# A nanobody against the charged helical face of TerB

A hydrophobic patch bordered by both acids and bases poses an awkward chemical problem: a binder has to cover the nonpolar side chains without stranding the charges beside them. That was the situation at this largely helical site on the tellurite resistance protein TerB from Maribacter. The structures and binding effects described here all came from computation, not experiment.

The target sequence: MENSKDSLNHHLGILFYAVAMADKKVHEKEHEMLKKKLSEALTQQGENPEDLTRNDALTIEGVFTRMQKINAESSTCFKQFCDYFDKNPSRFTPRLRKWVWNIAQAIASSSAQKNKSELILLGKLRLLFETQSHPESDNG

The starting nanobody (VHH): DVQLQESGGGLVQAGGSLRLSCAASGSILSFEMLGWWRQAPGKEREFVARIRDTGAISLADSVKGRFTISIDSAENTLALQMNRLKPEDTAVYYCFAIGDDIYWGQGTQVTVSS

Computed backbone of the complex, before any changes:
């Protein structure tokens, strides 16, 4: 159950929403950036470490939209993702972590200005993911 | 504003042990995540260990079985017990804490001689 593709997709949607909602408002460009990144994976315009299908992408985006509709708090969503990560660390391969990080960073950068709340959340995500002795780059 | 201060670093022979402490100006239990990073001369910084407020612990593969991370709530400190030290453990060790912001200590030098 914890390693299912549906469970992963659900928690990816939760994480990406948490990033977009970090300043307490989801901006249209952040939602569009998520769609763009998922489309790039589906059309081989970018990495697809989980062999993402169209249904997987719809699930991720659907969860994002559902969290937005209920106005879920960013901090609650991020904590839910962290709990999932802690229970399923082997599910998050280095390729998946890098792909997830790149999408989270792209969402945070898609508004006109990164704000402090988004930078702090990205830093928290980086510190959650860093379990190896040589990270590839400083993504701050 | 949170201040973090590391202590317990020093020079030790290979095979020896050290215990690092990180004191916080606020309550150590108020943070959602605490941990340690290190940076050797001329190398990129690297993760060592973290502990979440849920009790979940993660350690770098290079230190598993040798290092233990813990919280001492009575002393209001985060600790890193380092056993069976190797020359490649030589680095400046930084503690970090995550709460409303991300806080870092100044670092403490650990030198392991062969």
């Amino acid at each position: 159950m914890e390693n299912s593709k549906d469970s992963l997709n659900h928690h990816l949607g939760i994480l990406f929403y948490a990033v977009a909602m970090a300043d307490k408002k989801v901006h249209e460009k952040e939602h569009e950036m998520l769609k763009k990144k998922l489309s790039e994976a589906l059309t081989q315009q970018g990495e697809n470490p989980e062999d993402l299908t169209r249904n997987d992408a719809l699930t991720i985006e659907g969860v994002f939209t559902r969290m937005q509709k209920i106005n879920a708090e960013s901090s609650t969503c991020f904590k839910q993702f962290c709990d999932y990560f802690d229970k399923n660390p082997s599910r998050f391969t280095p390729r998946l972590r890098k792909w997830v990080w790149n999408i989270a960073q792209a969402i945070a950068s898609s508004s006109a200005q990164k704000n402090k709340s988004e930078l702090i959340l990205l830093g928290k995500l980086r510190l959650l993911f860093e379990t190896q002795s040589h990270p590839e780059s400083d993504n701050g | 504003d949170v201040q973090l201060q590391e202590s317990g670093g020093g020079l030790v022979q290979a095979g020896g042990s050290l215990r690092l402490s990180c004191a916080a100006s606020g309550s150590i239990l108020s943070f959602e995540m605490l941990g340690w990073w290190r940076q050797a001369p001329g190398k990129e910084r690297e993760f060592v260990a973290r502990i979440r407020d849920t009790g979940a612990i993660s350690l770098a593969d290079s230190v598993k079985g040798r290092f233990t991370i813990s919280i001492d709530s009575a002393e209001n400190t985060l600790a890193l017990q380092m056993n069976r030290l190797k020359p490649e453990d030589t680095a400046v060790y930084y503690c970090f804490a995550i709460g409303d912001d991300i806080y870092w200590g100044q670092g403490t030098q650990v030198t392991v001689s062969s």

Residues are numbered sequentially along each chain, not by an antibody scheme.

In the starting model, target L127 was surrounded by binder M33, W37, F96, I98, I102 and W104. From CDR2, binder R50 reached target L128, while R52 and D53 faced the target's K79, D83 and D86. Binder E32 in CDR1 paired with target K124, and D101 in CDR3 with target K116. The framework also lay against the target loop bearing E130, T131 and S133. This design was the current lead as the trials began.

## Acidic side chains facing the target's lysines

Trial 1, D53F in CDR2, was computed to be unfavorable. The aspartate had formed a salt bridge with target K79, whereas the phenylalanine found no lasting partner. Binder E32 came to rest against K79, but this apparently did not make up for trading a charge pair for an unengaged ring.

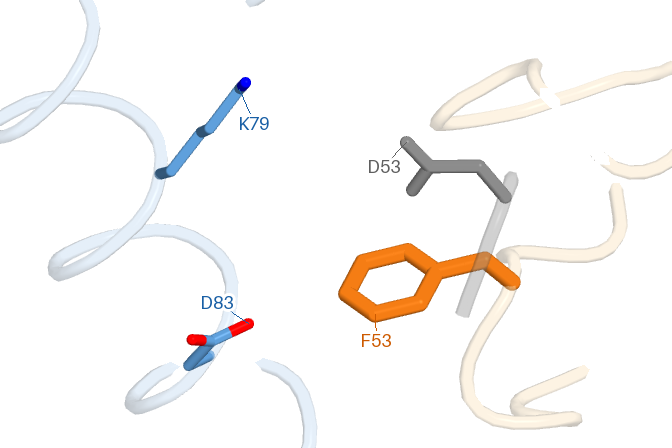
D53F beside target K79 and D83, with the old side chain in gray, the new one in orange and target residues in blue. Throughout, dashed lines are the polar contacts of just the one model drawn; the text follows the consensus of the predictions, so the two can differ.

In trial 2, the CDR3 mutation D101A was also computed to be unfavorable. The aspartate had paired with target K116 and leaned on target I120; alanine lost the salt bridge and only grazed I120. Those contacts seemed to be worth something when nothing replaced them.

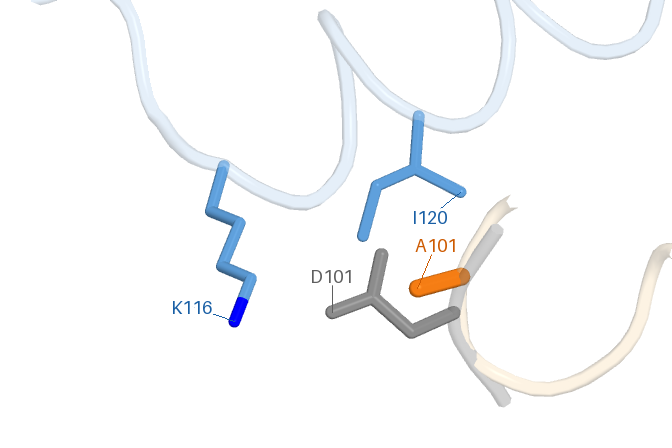
D101A with target K116 and I120.

## CDR2 and CDR3 across the helical surface

Trial 3 combined R50V and T54K in CDR2 with D101Y in CDR3, and was computed to be strongly unfavorable. Binder R50 had lain against target L128 and hydrogen-bonded to its backbone, which valine's side chain cannot do. T54 had only skimmed target K79, D83 and D86, while the tyrosine removed the charge facing target K116. The variant could not be placed reliably on the target, and the blame could not be divided.

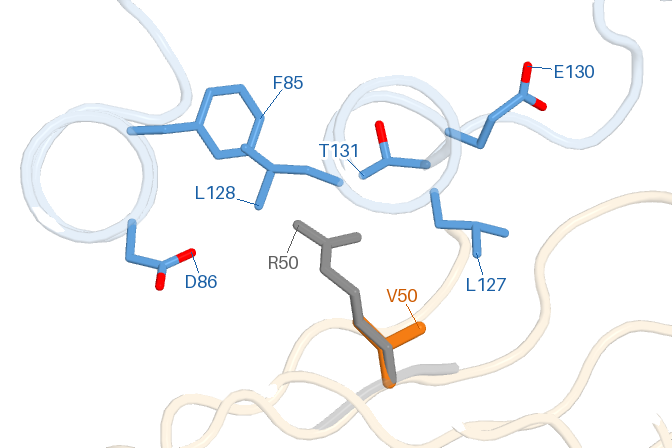
R50V overlaid on the earlier design's pose, with target F85, D86, L127, L128, E130 and T131.

For R52M, I98E and D101G together, in trial 4, the computed effect was again very unfavorable. Methionine lacked the charge with which binder R52 had bridged to target D83 and D86, glutamate put an acid where I98 had touched target K124 and L127, and glycine gave up the pairing with target K116. No trustworthy binding mode emerged, so lost charge pairing and an acid beside a leucine remained only plausible causes.

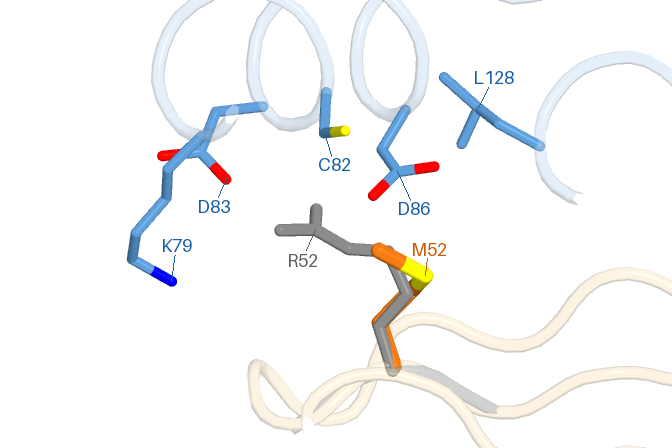
R52M superimposed on the earlier design's pose, among target K79, C82, D83, D86 and L128.

Trial 5 brought A56I in CDR2 together with G99A and D100W in CDR3, a set computed to be markedly unfavorable. Binder residue 56 still rested on target D86, residue 99 kept its backbone hydrogen bond to target K124, and the tryptophan merely brushed target I120 and K124, where the aspartate had brushed I120. Binder D101 lost its packing against I120, but such modest changes did not explain so large a decline.

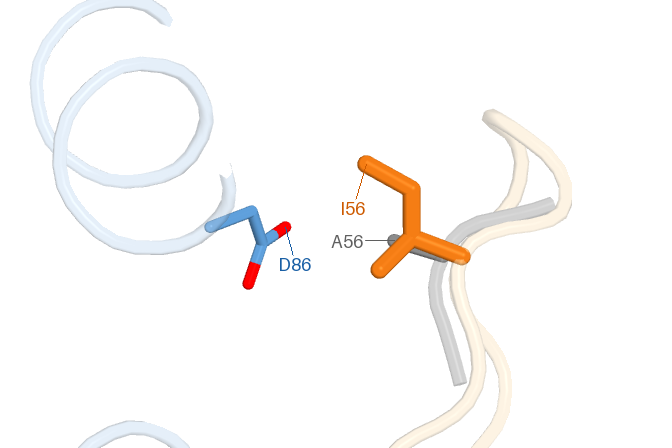
A56I next to target D86.

The CDR2 mutations R50Y, A56L and L59Y, in trial 6, were computed to be highly unfavorable. In the current lead, these positions had respectively held target L128, rested on target D86 and scarcely reached target T131. The variant's placement was uncertain, and either losing the arginine or adding bulk could have been responsible.

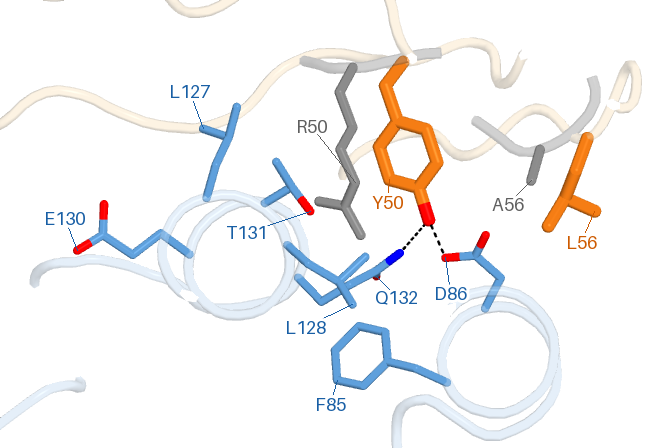
R50Y and A56L with target F85, D86, L127, L128 and E130 through Q132.

Trial 7, A56S, was computed to be essentially neutral. Serine kept alanine's contact with target D86 and added a hydrogen bond to it. A hydroxyl and a carboxylate both give up water to pair, which may be why the bond brought no clear gain. The mutation was not kept.

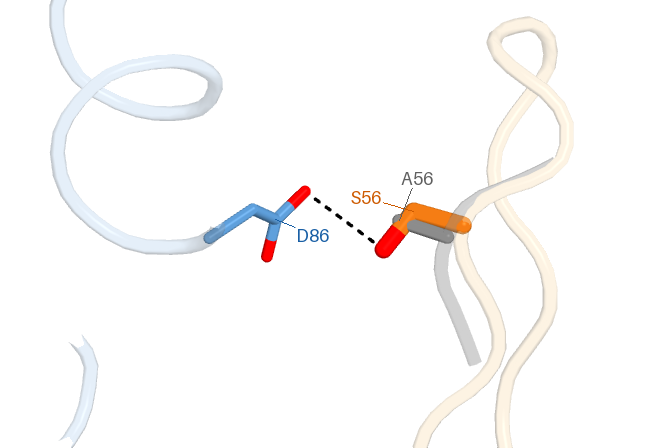
A56S alongside target D86.

In trial 8, R52K, D100S and I102V were together computed to be strongly unfavorable. Lysine preserved the charge facing target D83 and D86, but not arginine's broad, flat array of hydrogen-bond donors. Valine shortened a side chain that had covered target G123 and L127, while binder D100 had been only marginally involved. With no dependable model of the complex, none could be singled out, though conservative chemistry had evidently offered no protection.

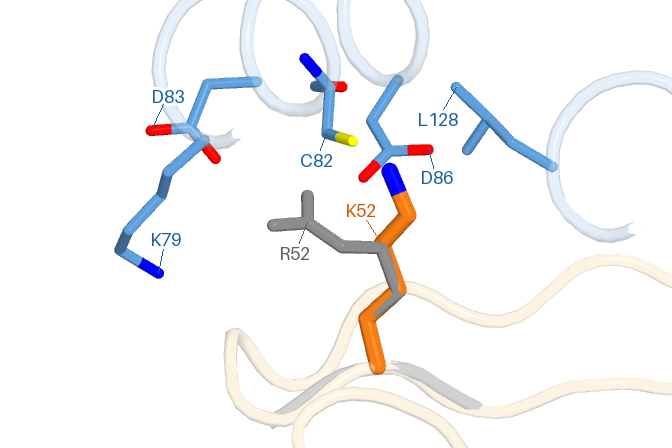
R52K laid over the earlier design's pose, with target K79, C82, D83, D86 and L128.

The CDR3 mutation I98L, in trial 9, was computed to be unfavorable. Leucine touched target K124 and L127 just as isoleucine had, and binder R50 even gained a salt bridge to target D86. The contacts did not account for the result; possibly leucine's branch, farther from the backbone, fitted the space less comfortably.

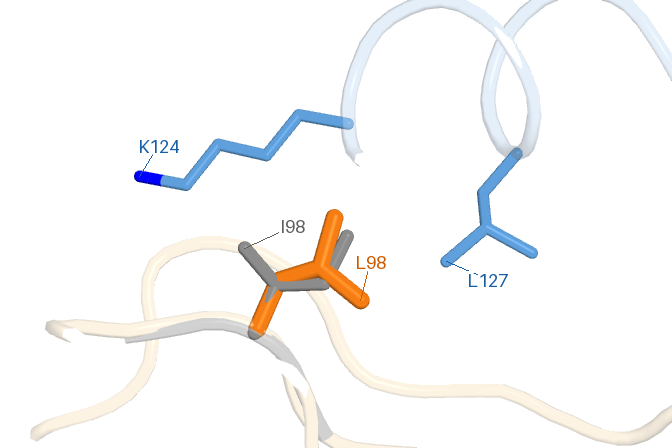
I98L against target K124 and L127.

Trial 10 made R50Y on its own, and the computed result was severely unfavorable. The arginine's packing and backbone hydrogen bond at target L128 gave way to a complex with no well-defined arrangement. This mutation alone could therefore produce a large loss like that of trial 6, suggesting that a rigid phenol could not stand in for a flexible chain ending in a guanidinium group.

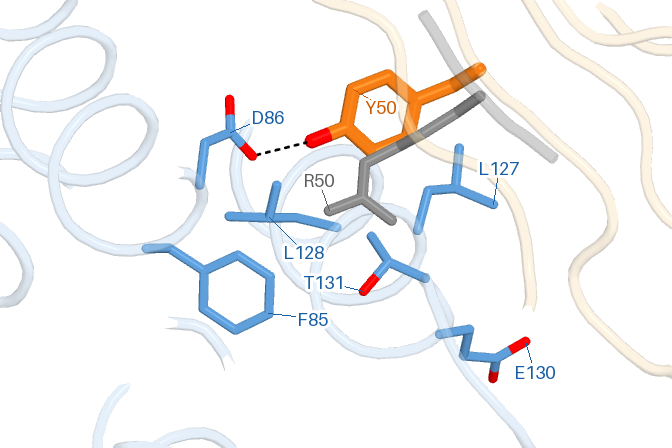
R50Y amid target F85, D86, L127, L128, E130 and T131.

Trial 11 joined A56V and S58V in CDR2 with D101G in CDR3, and was computed to be favorable. Binder V56 stayed on target D86, and V58, like the serine, hardly reached target T131. G101 surrendered the salt bridge to target K116 and most of the contact with target I120. Elsewhere, salt bridges appeared from binder R45 to target E130 and from binder R50 to target D86, while M33 and R50 stopped packing against target L128.

Since D101A alone had been unfavorable, the valines or glycine's flexibility may have allowed a resettling that repaid the lost charge pair, but no variant isolated the cause. All three mutations were carried forward into the current lead.

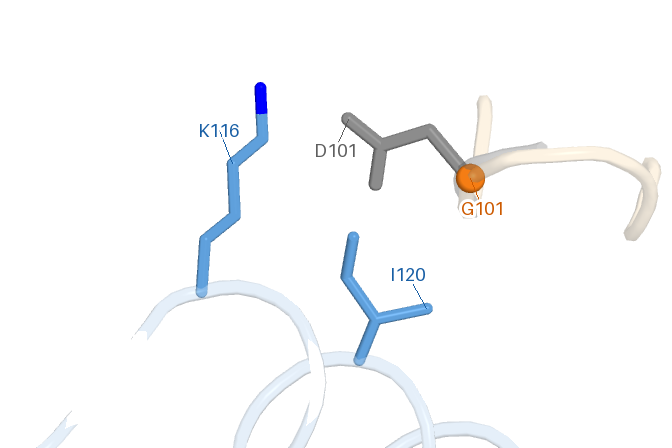
D101G with target K116 and I120.

## Around the target's aspartates and leucines

In trial 12, R52Y, D53T and F96H were computed to be very unfavorable relative to the new lead. The CDR2 mutations removed the charges that had paired with target D83, D86 and K79, and histidine put a more polar ring where binder F96 had covered target L127. Both polar and nonpolar contacts were thus disturbed at once, and no reliable complex was obtained.

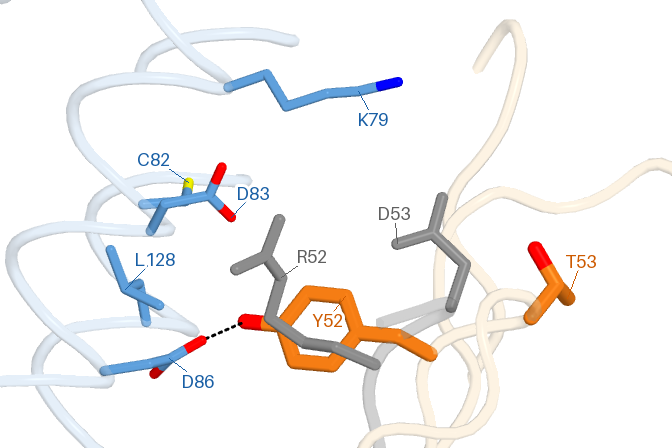
R52Y and D53T facing target K79, C82, D83, D86 and L128.

R50Q alone, in trial 13, was computed to be strongly unfavorable. By now binder R50 both bridged to target D86 and hydrogen-bonded to the backbone of target L128. Glutamine can donate hydrogen bonds but is shorter and uncharged, and the variant had no convincing placement. Together with R50Y, this suggested that the position needed arginine's reach, its charge or both.

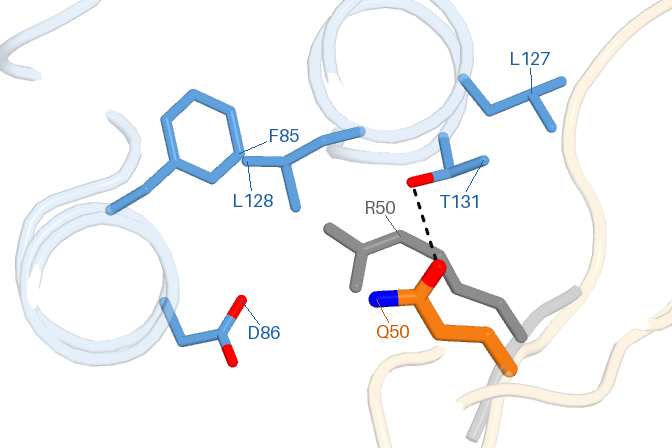
R50Q with target F85, D86, L127, L128 and T131.

Trial 14 combined R52W, V56A and I102P, with a sharply unfavorable computed outcome. Tryptophan could not reproduce the salt bridges to target D83 and D86, and alanine restored the starting residue opposite D86. Proline replaced a side chain spanning target G123, K124 and L127, and might also have strained the CDR3 backbone. The modelled complex was too uncertain to distinguish these effects.

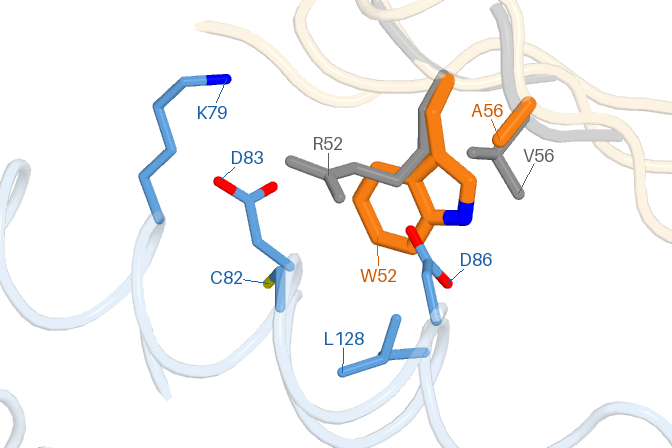
R52W and V56A placed on the earlier design's pose, near target K79, C82, D83, D86 and L128.

For trial 15, the combination of R52Y, D53Q and I102Q was likewise computed to be highly unfavorable. It neutralized the binder's partners for target K79, D83 and D86 and introduced an amide where isoleucine had met target L127. Again the binding mode was unresolved. Every replacement of binder R52 had fared badly, though always in the company of other mutations.

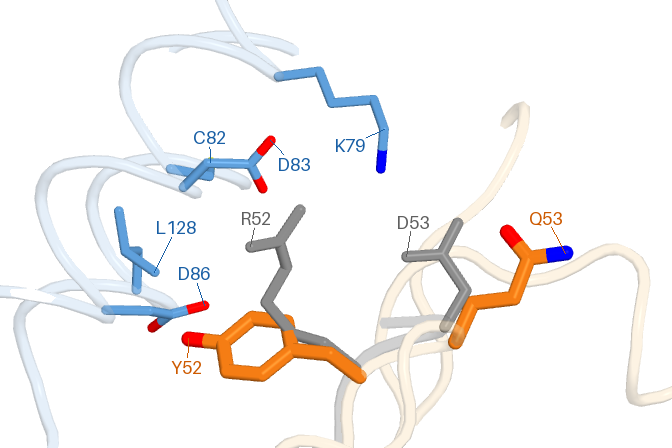
R52Y and D53Q beside target K79, C82, D83, D86 and L128.

Trial 16, I98A in CDR3, was computed to be favorable. Alanine kept the contact with target K124 but no longer reached target L127. Binder M33 now packed against target L127 and L128, and R50 settled back onto L128, although the salt bridge from binder R45 to target E130 disappeared. Taken with the unfavorable I98L, this suggested that less bulk here let neighboring side chains seat better on the leucines. I98A became part of the current lead.

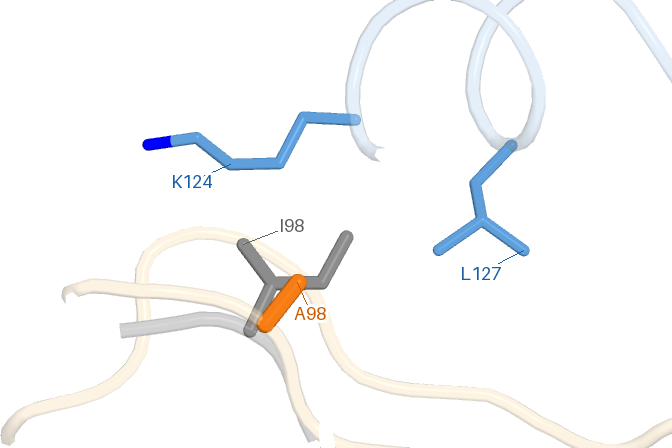
I98A against target K124 and L127.

In trial 17, R50E, A98T and G101E were computed to be strongly unfavorable. Glutamate reversed the charge of binder residue 50 opposite target D86, threonine added a branch beside target K124, and the other glutamate replaced a glycine that had only grazed target I120. Repulsion from D86 was a reasonable suspect, but the mutations came together and yielded no credible binding geometry. None was retained.

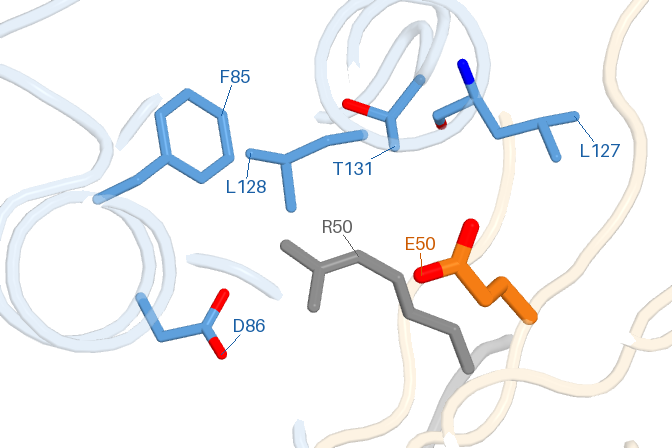
R50E among target F85, D86, L127, L128 and T131.

## The interface as a whole

The best design came from trial 16 and carried A56V, S58V, I98A and D101G. It was computed to be far more favorable than the starting nanobody, and its interface was predicted with confidence.

Its sequence: DVQLQESGGGLVQAGGSLRLSCAASGSILSFEMLGWWRQAPGKEREFVARIRDTGVIVLADSVKGRFTISIDSAENTLALQMNRLKPEDTAVYYCFAAGDGIYWGQGTQVTVSS

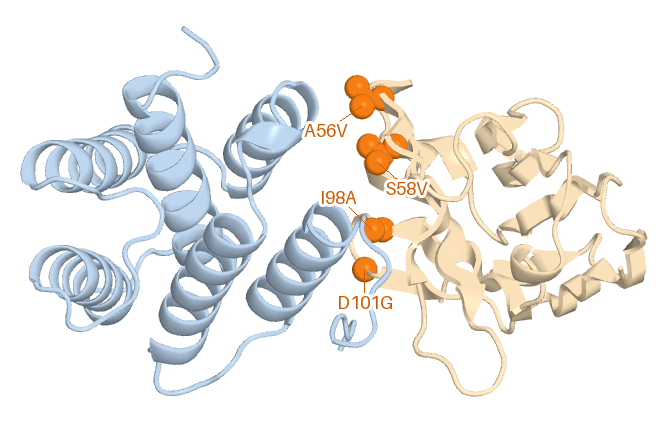
The final complex, with the target in pale blue, the binder in pale orange and side chains that differ from the start as orange spheres.

The predictions favored a binder that presented arginines to the target's aspartates and nonpolar side chains to its leucines. Binder R50 had the clearest support, linking target D86 to the L128 backbone. R52, paired with target D83 and D86, also appeared worth preserving, on less direct evidence. Binder M33, F96, I102 and W104 covered target L127, binder E32 and the G99 backbone held target K124, and framework W37, E46 and F47 met the target loop, although none of these was tested alone.

Around those contacts, the predictions favored compact side chains: alanine at binder position 98 and, as a set, valines at 56 and 58 with glycine at 101. Aspartate was preferred to phenylalanine at 53, even though its salt bridge to target K79 was not among the final contacts. The predictions argued against replacing either arginine, against giving up a charge pair with nothing in return, and, more tentatively, against bulky additions at the rim or polar residues over target L127.